Student: The target is a GAF domain-containing protein from Alphaproteobacteria: MTDFTGPLADFDRALSLAATPDAPFDALLELTRAVVGTKLFTFMTADMKTETASRSYTSHPVEYPVSGTKPIHYDRWFDTVHKRRECFVANTLVDIDTVFPDAELIGRLGCGSVINLPVVLGDTLVGTVNMLDVEHHYTPERVALAKAWLSVPAKAAYLASRALG

The starting minibinder is: SDEDLSSLSLAEKKALFRRLRIEFARKNGIRPDPRFDRMVRETLAALTEEELDEYIEMLRSGDFQYI

Modelled complex:
Amino acid sequence: MTDFTGPLADFDRALSLAATPDAPFDALLELTRAVVGTKLFTFMTADMKTETASRSYTSHPVEYPVSGTKPIHYDRWFDTVHKRRECFVANTLVDIDTVFPDAELIGRLGCGSVINLPVVLGDTLVGTVNMLDVEHHYTPERVALAKAWLSVPAKAAYLASRALG
Amino acid sequence: SDEDLSSLSLAEKKALFRRLRIEFARKNGIRPDPRFDRMVRETLAALTEEELDEYIEMLRSGDFQYI
Repeated sequence: MTDFTGPLADFDRALSLAATPDAPFDALLELTRAVVGTKLFTFMTADMKTETASRSYTSHPVEYPVSGTKPIHYDRWFDTVHKRRECFVANTLVDIDTVFPDAELIGRLGCGSVINLPVVLGDTLVGTVNMLDVEHHYTPERVALAKAWLSVPAKAAYLASRALG
Repeated sequence: SDEDLSSLSLAEKKALFRRLRIEFARKNGIRPDPRFDRMVRETLAALTEEELDEYIEMLRSGDFQYI
């Protein structure tokens, strides 16, 4: 079944009750689990004015802690999510390793596939929703579902989190 | 040699890449894992020389986050 209106209603309720900056992303994580599944979930905030990014939310704070700002590296991955405004998708650990230098840690966490979903507001990249799971998890169908059901909730979670900070 | 990849042979670039991957893992508290040594070799086999050059420059920058 590809109707996620129930989980989306739960997300809406969770946002209405959110009282901390993390609560909107907790809700987005729950919606993401329902729509596509994810073992490892982060949100990277991008600030295009300063050309920096930071991990502002994580499901795995030991391995992938919330971080301070770091410079954006302008590579083919960034071109995908920023210039083309497309998801980056990889479905094997080797394919991840061709782009991500931390693929060893990703593998130790039981993951081997990734979606980075760009979040764009005001014609500007403001972040990515990063979903990781076992190898081959993010099929074209799951990528399509993530885009259809998570794009607007990701913007809402980002804005709600900022309003509550 | 750190500043000019054009002076390195492909073999020298691959050796540099492996060294930089070890340094990255150490800086980030990732213990050596022989299971992933094969992954790095497979990655090297999959990269074009242009992609390898980009990756080396990314590793030299020292700070990057994708997730």

Every structure and every effect on binding discussed here is a computational prediction, not a measurement.

Could L47→Y cost the binder some of its grip on the target?

Tutor: Yes, the predicted grip loosens sharply. This loop leucine rests against the target's T98. Tyrosine keeps that contact and adds a hydrogen bond to T98's backbone, but binder Y55 loses touch with target P101. The larger ring may disturb nearby packing. The starting design remains the incumbent, the base for each mutant until one beats it.

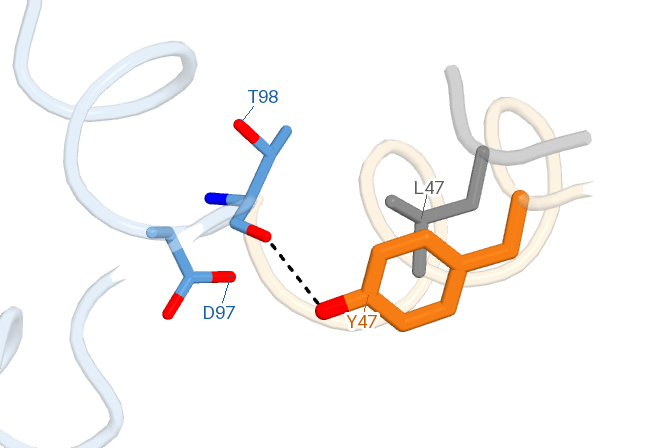
L47→Y beside target D97 and T98, with the old side chain gray, the new one orange and target residues blue. In every panel, a dashed line is a polar contact in that particular model; a bond that most other predictions lack is treated as absent in the text.

Student: Say whether R21→N hurts or helps binding.

Tutor: It hurts badly, by prediction. From the first helix, R21 forms a salt bridge with target D97. With asparagine, the binder cannot be placed reliably on the target, perhaps because a short, neutral side chain cannot replace that charge pair.

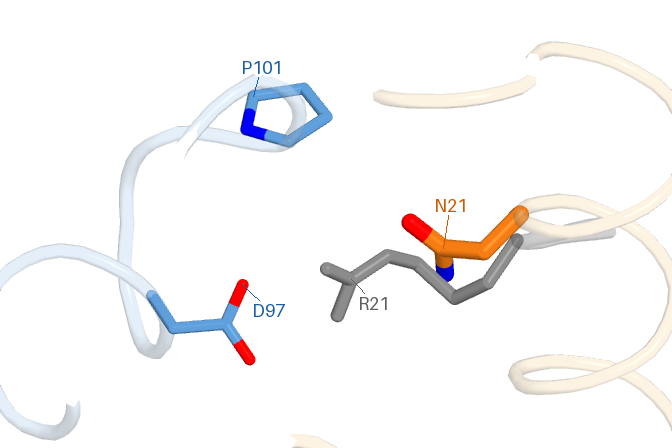
R21→N laid onto the incumbent's pose, near target D97 and P101.

Student: Tell me whether T43→H affects binding.

Tutor: It seems to: predicted binding weakens. T43, in the second helix, hydrogen-bonds to target D97. Histidine bonds to the backbone of target D97 and T98 instead, while binder M39, E42 and L47 lose packing contacts. The ring probably crowds a spot that suits threonine.

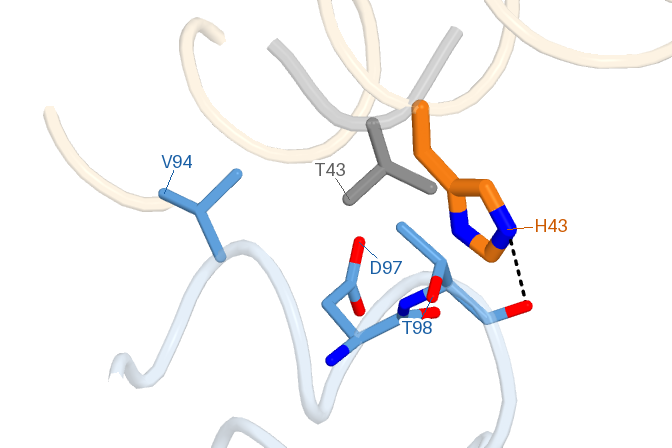
T43→H with target V94, D97 and T98.

Student: Would the F36→I mutant outcompete the incumbent?

Tutor: Plausibly not; they look evenly matched in the predictions. Both side chains lean from the second helix against target E104, so an aromatic ring appears unnecessary for that contact. The incumbent keeps F36.

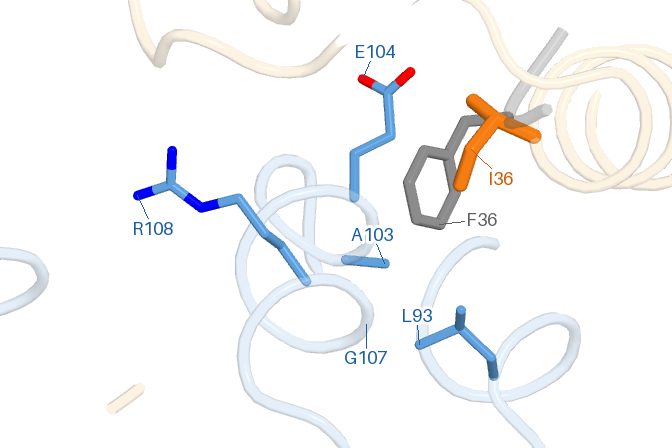
F36→I among target L93, A103, E104 and R108.

Student: Could Y55→F loosen the binder's grip?

Tutor: No, the computed grip stays about as before. Y55, in the third helix, hydrogen-bonds to the backbone of target D97 and lies against T98, V99 and P101. Phenylalanine loses the bond but nestles against target D97, T98 and P101, which seems enough in this design. Y55 stays.

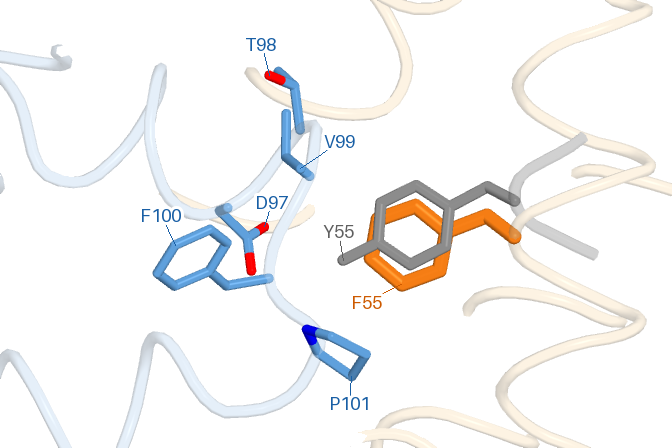
Y55→F beside the target stretch from D97 to P101.

Student: Does R21→F hurt or help?

Tutor: It hurts predicted binding severely, and again no dependable pose emerges. Phenylalanine has bulk but cannot form the salt bridge with target D97. Taken with asparagine, this suggests that arginine's positive charge matters.

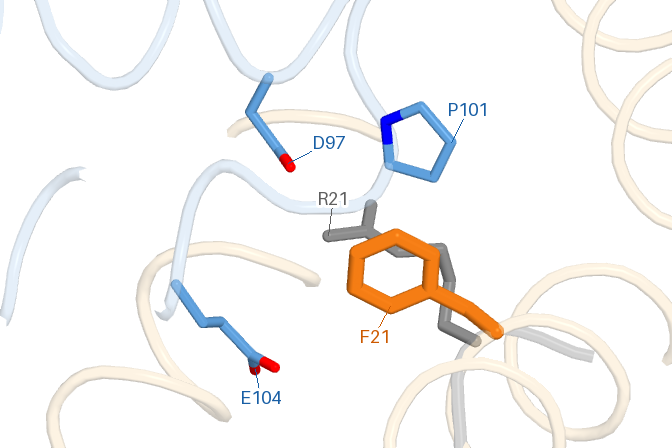
R21→F laid onto the incumbent's pose, near target D97, P101 and E104.

Student: Tell me whether D63→S affects binding.

Tutor: It seems to: predicted binding improves. In the binder's tail loop, aspartate forms a salt bridge with target K70. Serine trades that for a hydrogen bond to the backbone of target P71, while binder E54 gains contacts with target D75 and R76. A small polar residue may let this region settle better. This mutant becomes the incumbent.

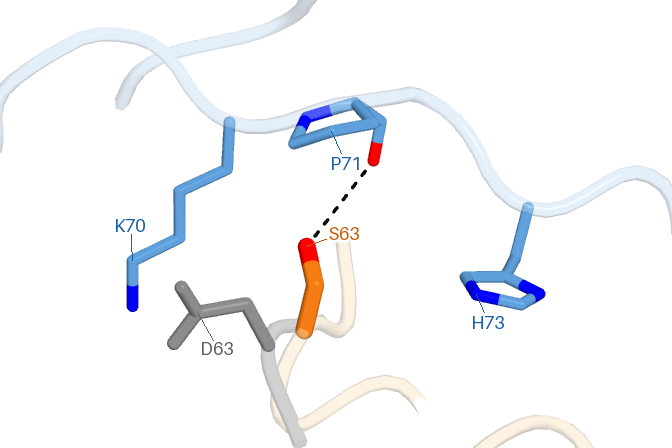
D63→S with target K70, P71 and H73.

Student: Would an E42→R mutant outcompete that new incumbent?

Tutor: Yes, the predictions suggest it would. Glutamate in the second helix rests against target V94, which arginine only grazes, so the local contact doesn't explain the gain. Elsewhere, binder G29 and Q65 gain hydrogen bonds to target R108 and H73 respectively, and binder I30 meets target L105, although binder E54 loses its salt bridge to target R76. The incumbent now carries both S63 and R42.

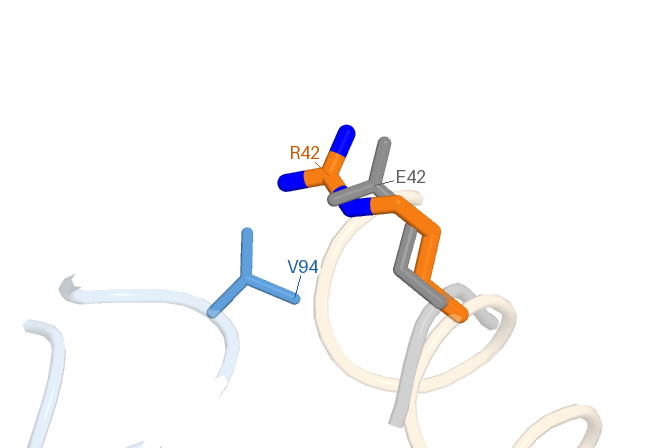
E42→R next to target V94.

Student: Could I67→P cost the binder some grip?

Tutor: Yes, the modelled grip loosens. The terminal isoleucine tucks among target Y64, I106, N130 and L132. Proline keeps the backbone hydrogen bond to target R55 and picks up F100, but loses I106 and N130. Its compact ring probably fills this largely hydrophobic pocket less well.

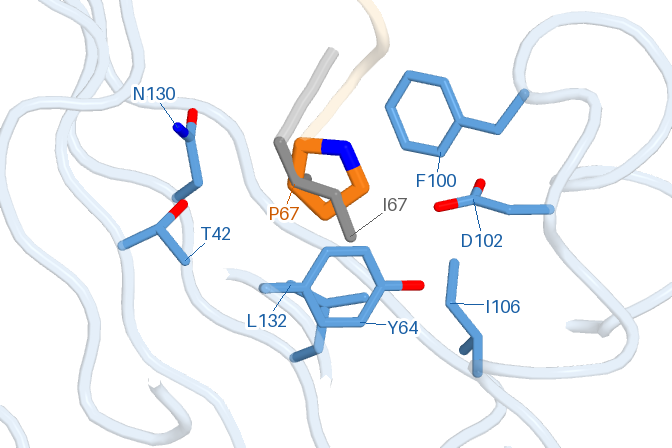
I67→P among target Y64, F100, I106, N130 and L132.

Student: Say whether Q65→P hurts or helps.

Tutor: It hurts, as computed. This tail glutamine touches target M44 and W77 and hydrogen-bonds to the backbone of H73. Proline contacts target W77, V99 and F100 but cannot donate that bond, and binder S63 loses its bond to target P71. The tail may need glutamine's polarity or flexibility.

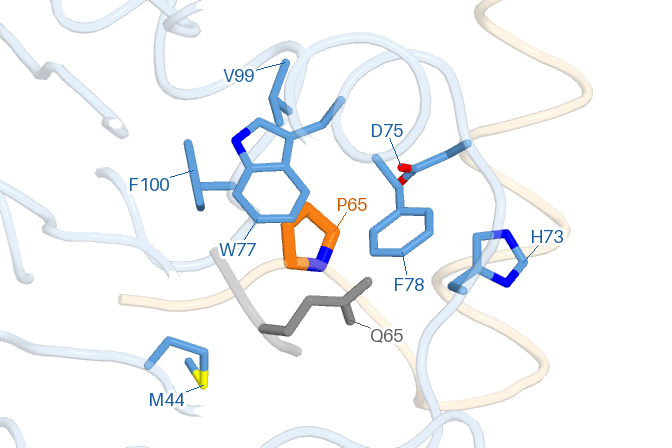
Q65→P with target M44, H73, W77, V99 and F100.

Student: Does Y66→M affect binding?

Tutor: It seems to: predicted binding weakens greatly. This tail tyrosine hydrogen-bonds to target D75, sits against W77, F100 and P101, and bonds through its backbone to target N116. Methionine retains only the F100 contact, presumably because it has neither the flat ring nor the hydroxyl.

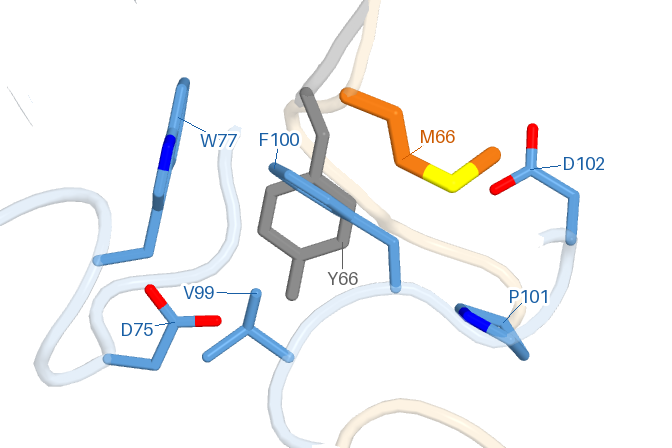
Y66→M among target D75, W77, F100 and P101.

Student: Would Y55→F, now made alongside S63 and R42, outcompete the incumbent?

Tutor: No, it is predicted to lose. In this incumbent, Y55 hydrogen-bonds to the backbone of target F100 as well as D97. Phenylalanine preserves the packing but forfeits those bonds. The hydroxyl's larger role may explain why a mutation that is neutral in the starting design carries a cost here.

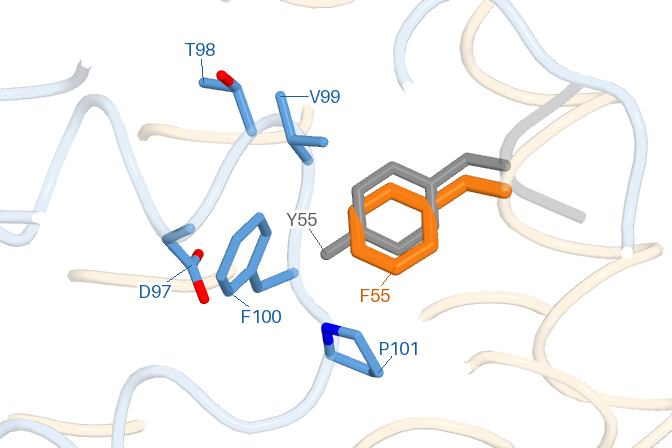
Y55→F with target D97, T98, V99, F100 and P101.

Student: Could F36→R weaken the binder's hold?

Tutor: Yes, the expected hold is far weaker. Arginine keeps the contact with target E104 and even adds a salt bridge, but binder G29 and I30 lose their links to target R108 and L105. Since isoleucine is tolerated in the starting design, this position probably prefers a hydrophobic residue.

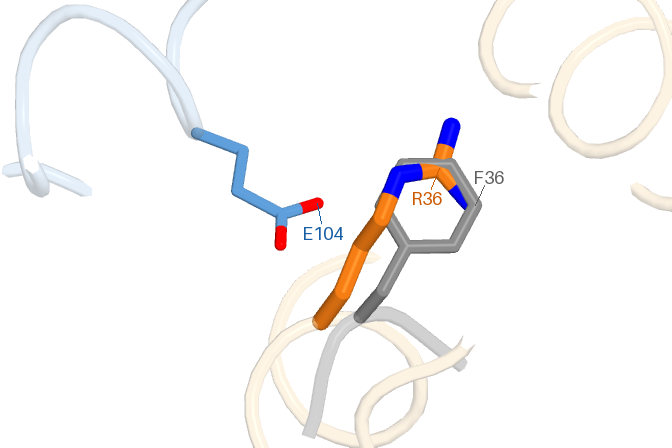
F36→R beside target E104.

Student: Say whether E50→R hurts or helps.

Tutor: It hurts predicted binding. In the incumbent, E50 reaches from the third helix to form a salt bridge with target R76. Arginine finds no lasting partner on the target, as one might expect when a positive charge faces another.

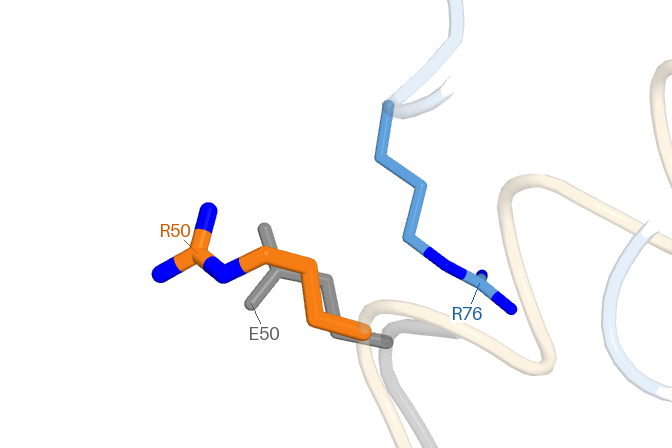
E50→R near target R76.

Student: Tell me whether R35→G affects binding.

Tutor: It seems to: computed binding falls steeply. R35 only brushes target E104 and glycine makes no stable contact, so direct interactions explain little. Glycine may destabilize the second helix and shift the binder, which would fit the hydrogen bonds lost at binder G29, Y55 and S63.

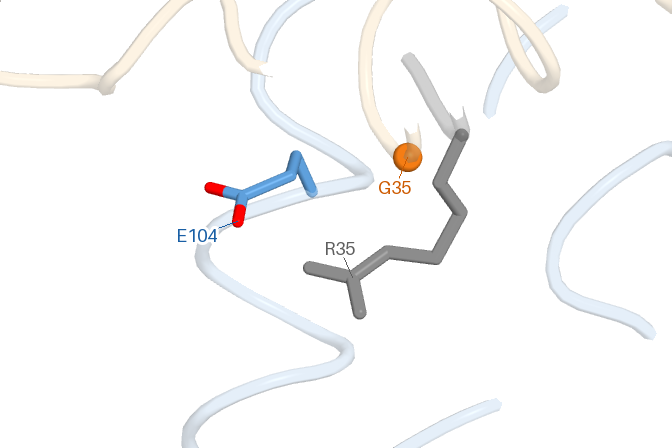
R35→G near target E104.

Student: Would the S63→L mutant beat the incumbent to the target?

Tutor: No, the predictions have it losing. Leucine lies against target K70, P71 and H73 but gives up serine's hydrogen bond to the P71 backbone. Serine fares better than both aspartate and leucine, suggesting that this loop position suits something small, polar and uncharged.

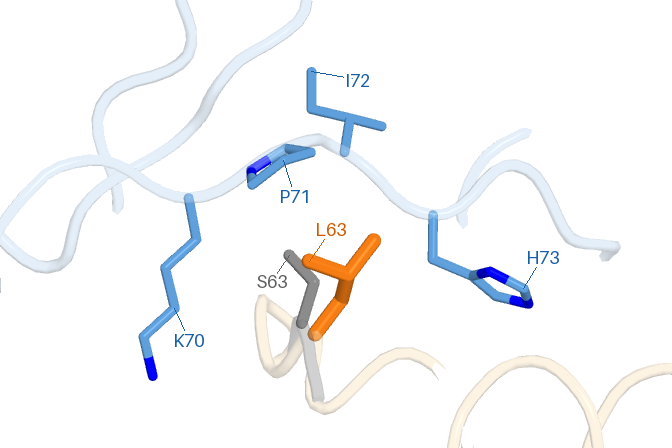
S63→L along target K70, P71, I72 and H73.

Student: Could L59→V cost the binder some grip?

Tutor: Yes, the predicted grip slackens. Leucine in the third helix presses against target P101, which the shorter valine scarcely reaches. Hydrophobic character alone seems insufficient without the length, and valine is also generally less comfortable in a helix.

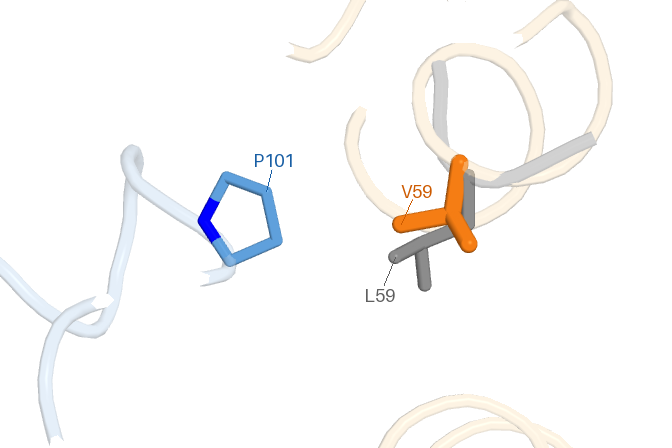
L59→V beside target P101.

Student: Does Y66→F hurt or help?

Tutor: It hurts predicted binding heavily. Only the hydroxyl is removed, yet the hydrogen bonds to target D75 and N116 vanish, and the ring merely skims target F100 and D102. Together with methionine, this suggests that the hydroxyl anchors the ring in place.

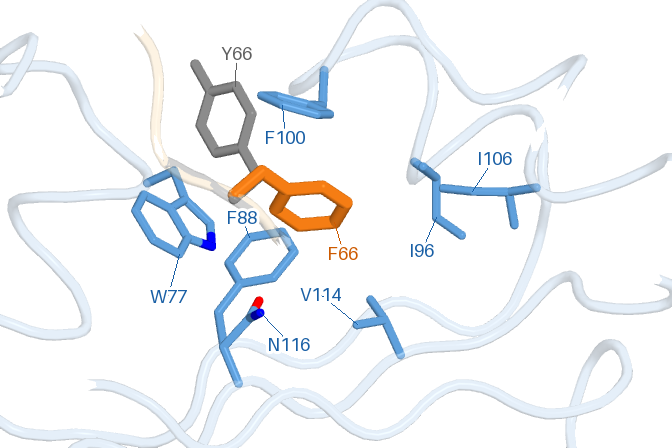
Y66→F among target W77, F88, F100, I106 and N116.

Student: Tell me whether M58→I affects binding.

Tutor: It seems to: modelled binding weakens. From the third helix, methionine spans target H73 and P101. Isoleucine touches target H73 and D75 but lets go of P101, probably because its branched side chain lacks the reach. M58 stays.

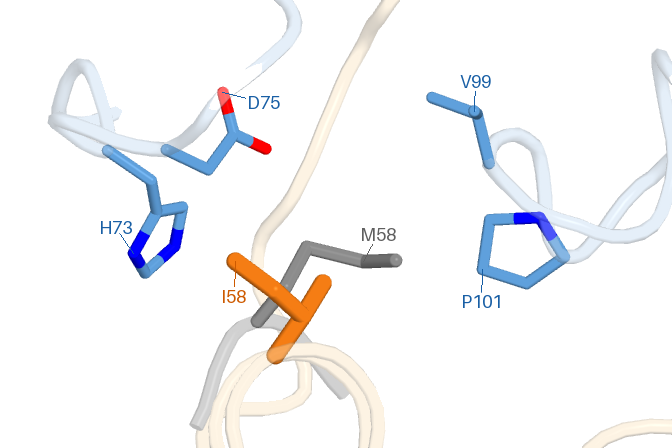
M58→I with target H73, D75, V99 and P101.

Student: Which design comes out best overall?

Tutor: The one carrying D63→S and E42→R, which is predicted to bind far better than the start and has a confidently modelled interface: SDEDLSSLSLAEKKALFRRLRIEFARKNGIRPDPRFDRMVRRTLAALTEEELDEYIEMLRSGSFQYI

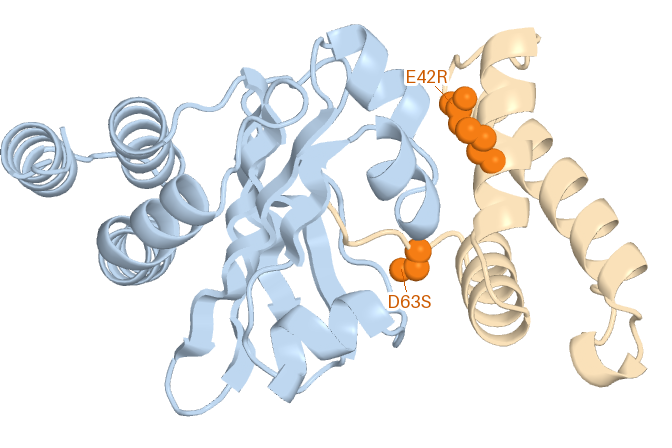
The whole final complex, with the target pale blue, the binder pale orange and the side chains from E42→R and D63→S as orange spheres.

Student: What does this target want from a binder?

Tutor: The predictions favor a binder that surrounds the target stretch from D97 to P101. Target D97 is best met by a positive R21 and a small, hydrogen-bonding T43. Target P101 is covered by the binder's aromatic F24, Y55 and F64 and its long hydrophobic M58 and L59, with the Y55 hydroxyl bonding to the target backbone.

In the binder's tail, they favor a small polar residue at 63, glutamine at 65, tyrosine with its hydroxyl at 66 and a pocket-filling isoleucine at 67. Elsewhere on the binder, they prefer a hydrophobic residue at 36, leucine at 47, an acidic residue at 50 facing target R76, and arginine at 42, though the reason for that last preference is unclear.

They argue against proline at 65 or 67, glycine at 35, bulky rings at 43 or 47, shorter branched side chains at 58 or 59, and positive charge at 36 or 50. Every tested replacement of the binder's R21 or Y66 brings a large predicted loss, so both are worth preserving.